Q: The target is adenine phosphoribosyltransferase from Micrococcales: MTPTDHPQTPFSPQPPGLATQHGDSAGLQRASALISTTPDFPTPGVLFRDVTPLLADPRAYRDVLDAMAEPFCADGDAPGFDLVAGIEARGFVMAGGLAAAAGTGVLPIRKAGKLPNPQVTVEYGLEYAEAAIESSGDLTGARVLLVDDVLATGGTLRAARTVVQRLGGTVVGSAVILELEELKGRTLVPGCHAVFTV

The starting design is an 85-residue minibinder: MNMKELKETLGPSADAIIKALRKHPKYFKSQVEDDPTKAEYYLGYLALAVKIAAEANGKKLSKKEIKAFVKVIVDAIFEYVEENQ

Co-folded model of the target and the binder:
Amino acid sequence: MTPTDHPQTPFSPQPPGLATQHGDSAGLQRASALISTTPDFPTPGVLFRDVTPLLADPRAYRDVLDAMAEPFCADGDAPGFDLVAGIEARGFVMAGGLAAAAGTGVLPIRKAGKLPNPQVTVEYGLEYAEAAIESSGDLTGARVLLVDDVLATGGTLRAARTVVQRLGGTVVGSAVILELEELKGRTLVPGCHAVFTV
Amino acid sequence: MNMKELKETLGPSADAIIKALRKHPKYFKSQVEDDPTKAEYYLGYLALAVKIAAEANGKKLSKKEIKAFVKVIVDAIFEYVEENQ
Repeated sequence: MTPTDHPQTPFSPQPPGLATQHGDSAGLQRASALISTTPDFPTPGVLFRDVTPLLADPRAYRDVLDAMAEPFCADGDAPGFDLVAGIEARGFVMAGGLAAAAGTGVLPIRKAGKLPNPQVTVEYGLEYAEAAIESSGDLTGARVLLVDDVLATGGTLRAARTVVQRLGGTVVGSAVILELEELKGRTLVPGCHAVFTV
Repeated sequence: MNMKELKETLGPSADAIIKALRKHPKYFKSQVEDDPTKAEYYLGYLALAVKIAAEANGKKLSKKEIKAFVKVIVDAIFEYVEENQ
């Protein structure tokens, strides 16, 4: 076997329907095949997955956004949320697209130190690195959907929930494109909706 | 924790992990420093690799020890980037 003969698509999640709430549509199967893979990165034995080619495909991008939002649009007429909160930087991409399609607003949640007058900053240190995220606004009465591209260890999504709650909002759920099951992030974010799981 | 302890604890897997990260060291550094979700992604797998390698070498590590060894590896990669600019 040569490196050029090794297709990237066979390393996509084999039963993506196990994690999806939409079932196994042809559109979602096509979208999952666009997730690229890099073997032995960041460590030997890991198949690194990158959703960027999916985001660059207009049909896959729309199909995945629809799948992310679907559980939160119960009757199909209006969304069950008033804002989509996106976590810097990749979450902004999903939040912008979802909010525009749903007719809602966007709440940016920034890495700490990016806002001149943050109203809420939440620190967390689940891994080696110190991390903090922050935002501003009065979210009293707002229903917020949290979004990001990946559920890894879950610390960032959990911290984002805390940001929204401290600003007075209600988190109706969280949604990601890809869950990395080996990293156990679902233990910290046990209701997260993942379109694909690997 | 230091590099000598890492190699003793993980055995030959220590060098294999560092070699793998050295394939894309500038990308790794930028993502860990600037993107909290990518930091979770990369450091989550690194912590898992440290745990598995230690267990294969007969060592059971606490969560605190795993984090300390992850830091040794991250610092080594960051230094490599600075030395190879």

How does it sit?

A: The structures and binding outcomes here are all predictions, with no experimental measurements behind them. The binder's fourth helix makes most of the contact. Its T37 hydrogen-bonds to target D148, its E40 to the target's T153 to T156 stretch, and its Y41 lies against target F48 and L180. The binder's second helix meets target P42 to P44, and its fifth meets target E127 and Y128.

Q: What is the verdict on I17S with K38M: a help, a hindrance, or neither?

A: A predicted help, so both are kept. Binder K38 sits near target R90, positive beside positive, whereas M38 is uncharged and rests against target F48. Binder I17 only grazes the target, while S17 hydrogen-bonds to target T43. Relief of charge repulsion is a plausible reason, but the substitutions come together, so neither can take the credit.

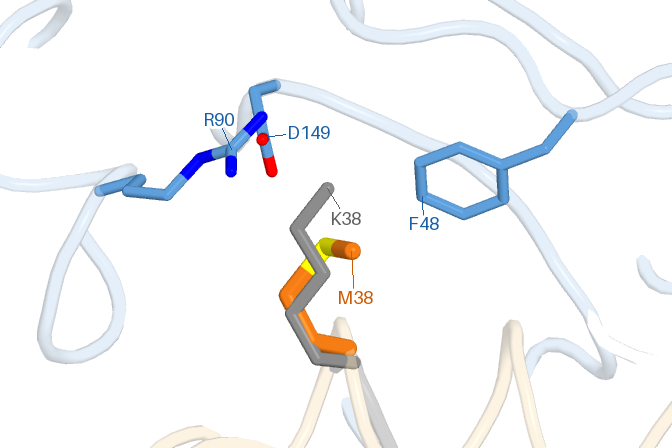
K38M beside target F48, R90 and D149, with the old side chain gray, the new one orange and target residues blue. Only one of the repeated predictions is pictured each time, with dashes for its possible hydrogen bonds; the text follows the consensus of the predictions, so the two can differ.

Q: Does E33A with M38F improve binding, or is it a liability?

A: It's a severe predicted liability, and both are dropped. Binder A33 keeps the backbone hydrogen bond to target K111, and F38 touches target R90 as well as F48. These contacts don't explain the loss. A rigid ring may fit poorly where flexible methionine sits, or the glutamate may matter.

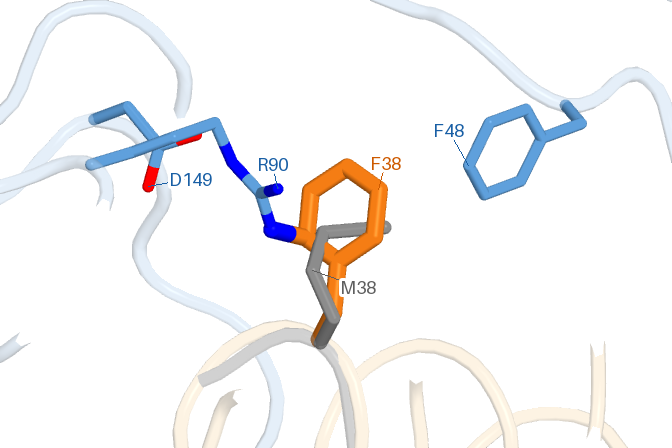
M38F with target F48, R90 and D149.

Q: Is L43I with V74P a gain-of-affinity pair?

A: No, predicted affinity falls sharply, and the pair is discarded. Binder L43 and V74 both lie against target Y128 beforehand; afterward, the binder cannot be placed reliably. Proline lacks the backbone hydrogen a helix needs, so it may disrupt the fifth helix, though this trial cannot separate the two substitutions.

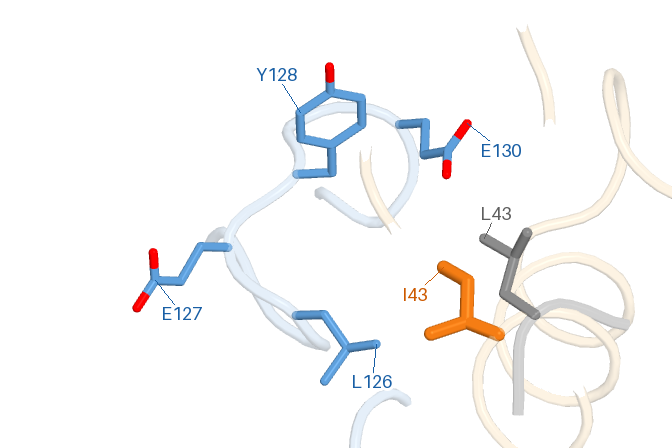
L43I with target L126, E127, Y128 and E130.

Q: In what direction, if any, would M38N move binding?

A: Downward, the prediction says, so methionine stays. Binder N38 hydrogen-bonds to target R90 but gives up the contact with target F48. Binder T37 also loses touch with target V150, and binder S17 loses its bond to target T43. The short polar side chain's new bond apparently cannot make up for these losses.

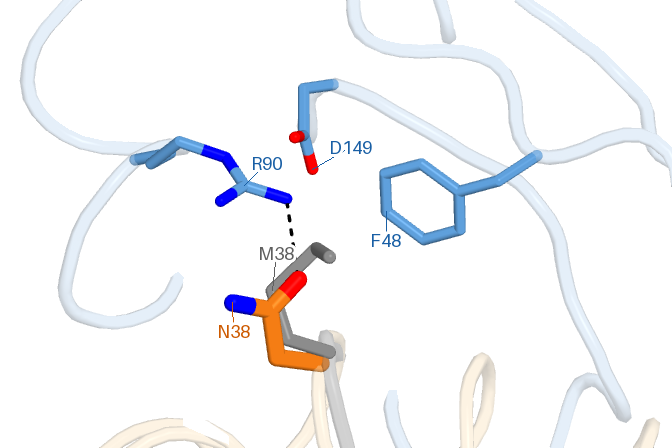
M38N with target F48, R90 and D149.

Q: Would T37W with K67H be a help, a hindrance, or neither?

A: A large hindrance in the prediction, and neither is kept. Binder W37 spreads across target R90 and D148 to V150, but loses threonine's hydrogen bond to D148. Binder E40 shifts its packing from target G155 and T156 to A152 and T153. Binder H67 touches target E127 just as lysine does. Tryptophan's bulk is the likelier cause, though it isn't tested alone.

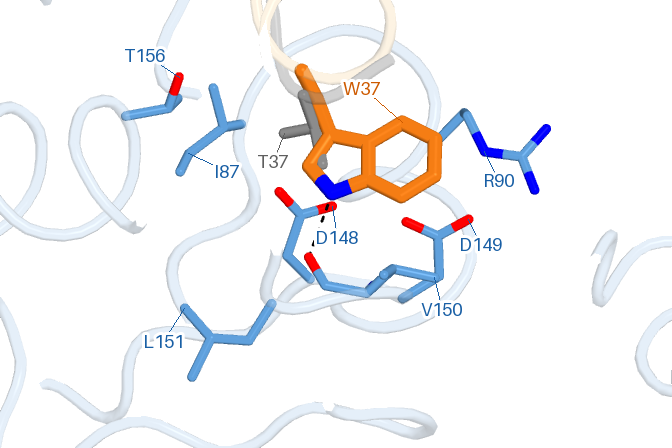
T37W among target I87, R90, D148 to L151 and T156.

Q: Does D34A with A39L improve binding, or is it a liability?

A: Neither; it's predicted to be neutral, and the best design so far stands. Binder position 34 only brushes target K111 either way. Binder L39 reaches beyond target L126 toward Y128, A129 and E130, but only lightly, so the added hydrophobic surface probably stays little buried.

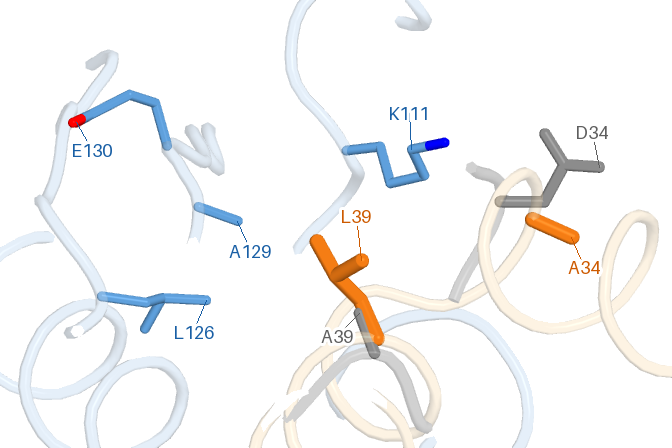
A39L and D34A with target K111, L126, A129 and E130.

Q: Is S17I with I52R a gain-of-affinity pair?

A: Yes, predicted affinity improves, and both carry forward. Binder I52 has no consistent partner, whereas the long, positive R52 forms a salt bridge with target E182. Binder position 17 returns to isoleucine, trading the hydrogen bond to target T43 for hydrophobic contact with target F11. Either could contribute, and the serine is evidently dispensable here.

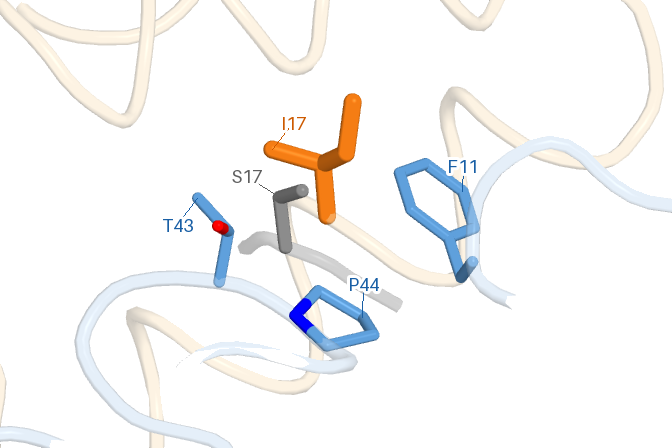
S17I with target F11, T43 and P44.

Q: Which way, if any, would D34N move binding?

A: Predicted binding stays put, and aspartate remains. Both side chains at binder position 34 merely skim target K111, which suggests the negative charge contributes little in this design.

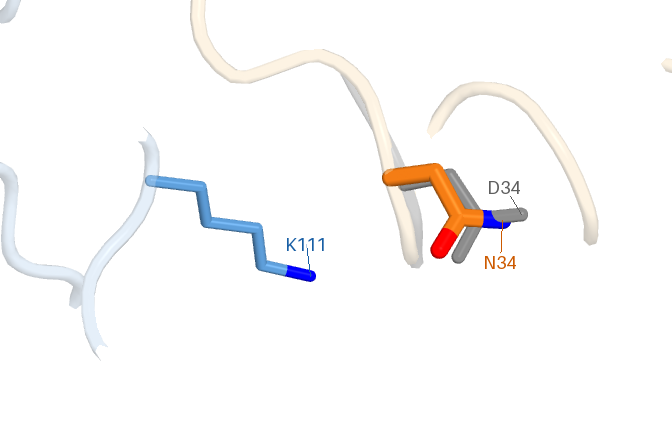
D34N beside target K111.

Q: What is the verdict on Y42M: a help, a hindrance, or neither?

A: A predicted help, and it joins the best design so far. Binder Y42 lies against target F41 and F48; M42 keeps those contacts and adds target P42. Binder Y27 now reaches target F48 too. A flexible, nonpolar side chain seems to settle into this hydrophobic patch better than tyrosine's rigid ring.

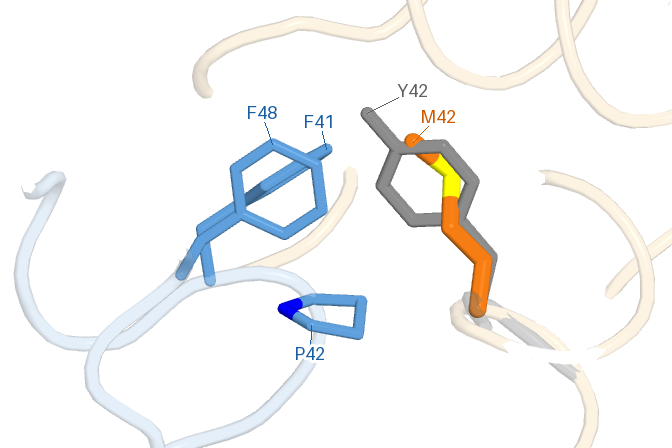
Y42M against target F41, P42 and F48.

Q: Does K67P improve binding, or is it a liability?

A: Neither, by the prediction, so lysine stays. Binder K67 touches target E127 and forms a salt bridge with target E130. P67 loses that bridge and hardly reaches E127, though binder V70 picks up contact there. The bridge appears expendable, and proline is tolerated at this point in the helix.

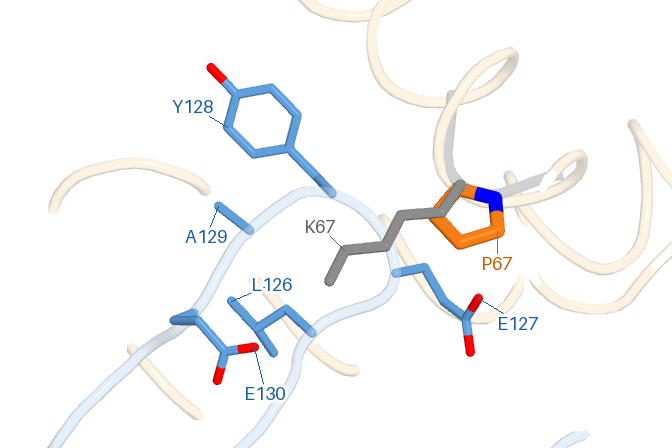
K67P with target L126 to E130.

Q: Is M42L with L43F a gain-of-affinity pair?

A: No, predicted affinity is essentially unchanged, and neither is adopted. Binder L42 covers target F41, P42 and F48 as methionine does, and binder F43 meets target L126 and Y128 as leucine does. Both spots seem to accept more than one hydrophobic shape.

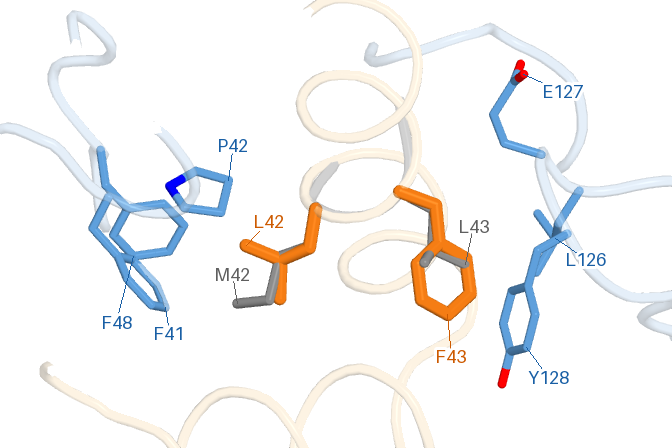
M42L and L43F with target F41, P42, F48 and L126 to Y128.

Q: In what direction, if any, would I17M with P36V move binding?

A: No real direction is predicted, so both are set aside. Binder M17 leaves target F11 and only skirts target P42 to P44. Binder V36 keeps proline's contacts with target K111 and I133, as a similarly compact nonpolar residue might. Binder E40 shifts its packing toward target A152, with no evident net cost.

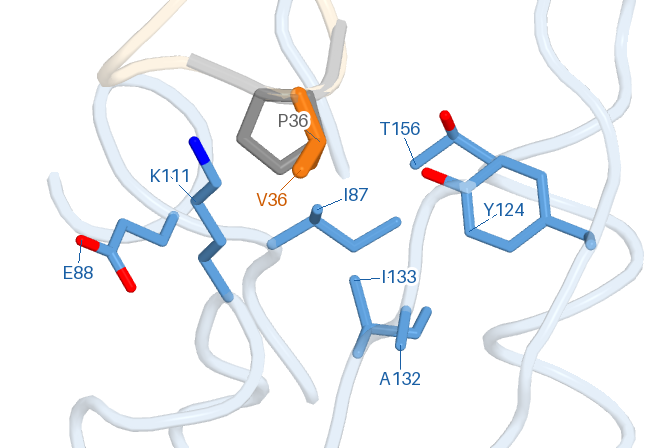
P36V among target I87, E88, K111, Y124, A132, I133 and T156.

Q: Is L43I by itself a help, a hindrance, or neither?

A: Neither, really, in the prediction, and leucine stays. Binder I43 holds on to target Y128 while exchanging target L126 for E127. This points to V74P as the cause of the earlier collapse, although the surrounding design has changed since then.

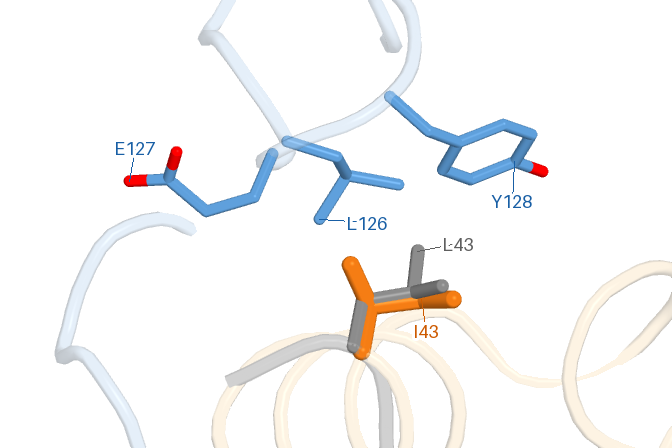
L43I with target L126, E127 and Y128.

Q: Does M38Q with V70K improve binding, or is it a liability?

A: The pair is predicted to be neutral and isn't kept. Binder M38 rests against target R90 in this design; Q38 does too, adding a hydrogen bond to target D149. Binder position 70 swaps packing on target Y128 for a salt bridge with target E127, while binder Y41 loses target V150. Gains and losses may cancel. Glutamine is closer than asparagine to methionine's length, which could explain why it seems better tolerated.

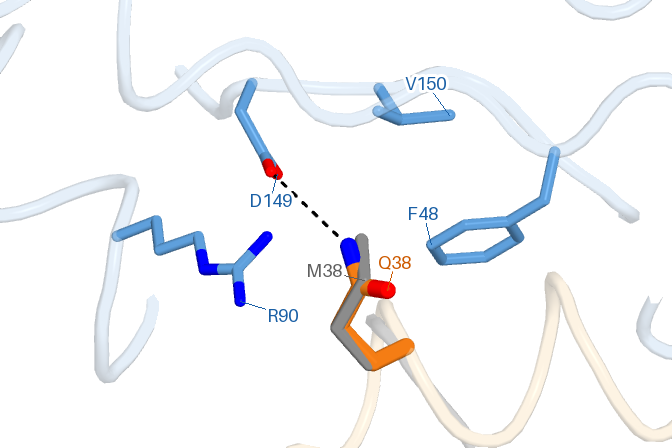
M38Q with target F48, R90, D149 and V150.

Q: Is S13E a gain-of-affinity substitution?

A: No, predicted affinity holds about level, so serine remains. Binder S13 touches target F11, while E13 finds no lasting partner. Binder I17 and A56 also lose target F11 and P10, respectively, suggesting that this edge of the interface contributes little.

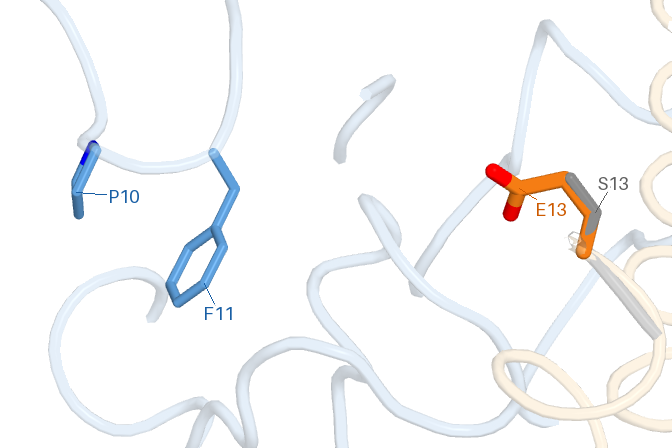
S13E near target P10 and F11.

Q: Which way, if any, would K71H move binding?

A: It stays put in the prediction, and lysine is retained. At binder position 71, both lysine's chain and histidine's ring lie against target Y128, so either seems to supply enough surface.

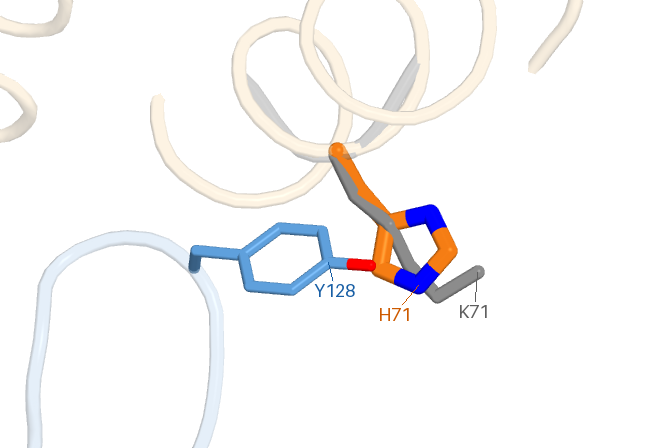
K71H against target Y128.

Q: Which design is best overall?

A: The one carrying K38M, Y42M and I52R, with position 17 back at isoleucine. It is predicted to bind far better than the start, with a confidently modelled interface.

Its sequence is: MNMKELKETLGPSADAIIKALRKHPKYFKSQVEDDPTMAEYMLGYLALAVKRAAEANGKKLSKKEIKAFVKVIVDAIFEYVEENQ

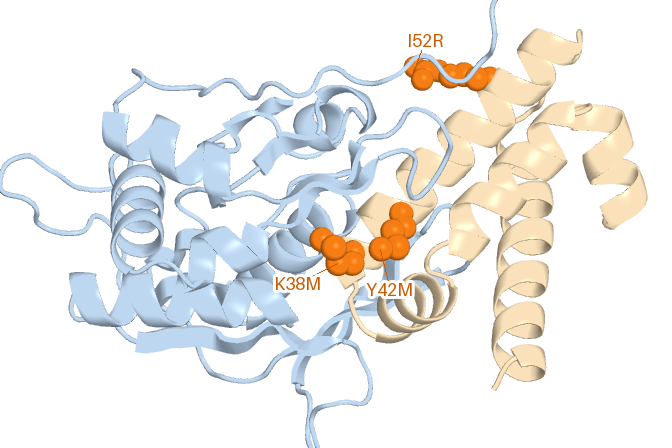
The final complex, with the target pale blue, the binder pale orange and side chains that differ from the start as orange spheres.

Q: What does this target want from a binder?

A: The predictions favor a fourth helix combining polar anchors with well-fitted hydrophobic packing. Binder T37 bonds to target D148, binder E40 to target G154 to T156, and binder Y41 and Y45 lie against target F48, V46, L180 and L183. Of these, only T37 is varied, so their importance is inferred mainly from their contacts.

At binder position 42, the predictions favor methionine over tyrosine for covering target F41, P42 and F48, and leucine seems acceptable. Position 38, beside target R90, appears to suit a long, flexible, uncharged side chain. Position 43 accepts several hydrophobic residues against target Y128, and arginine at 52 complements target E182, though its benefit isn't isolated. Binder positions 13, 34, 67 and 71 tolerate the substitutions tried.

The predictions argue against asparagine at binder position 38. Less certainly, because they come in paired trials, they also disfavor lysine or phenylalanine there, tryptophan at 37 and proline at 74.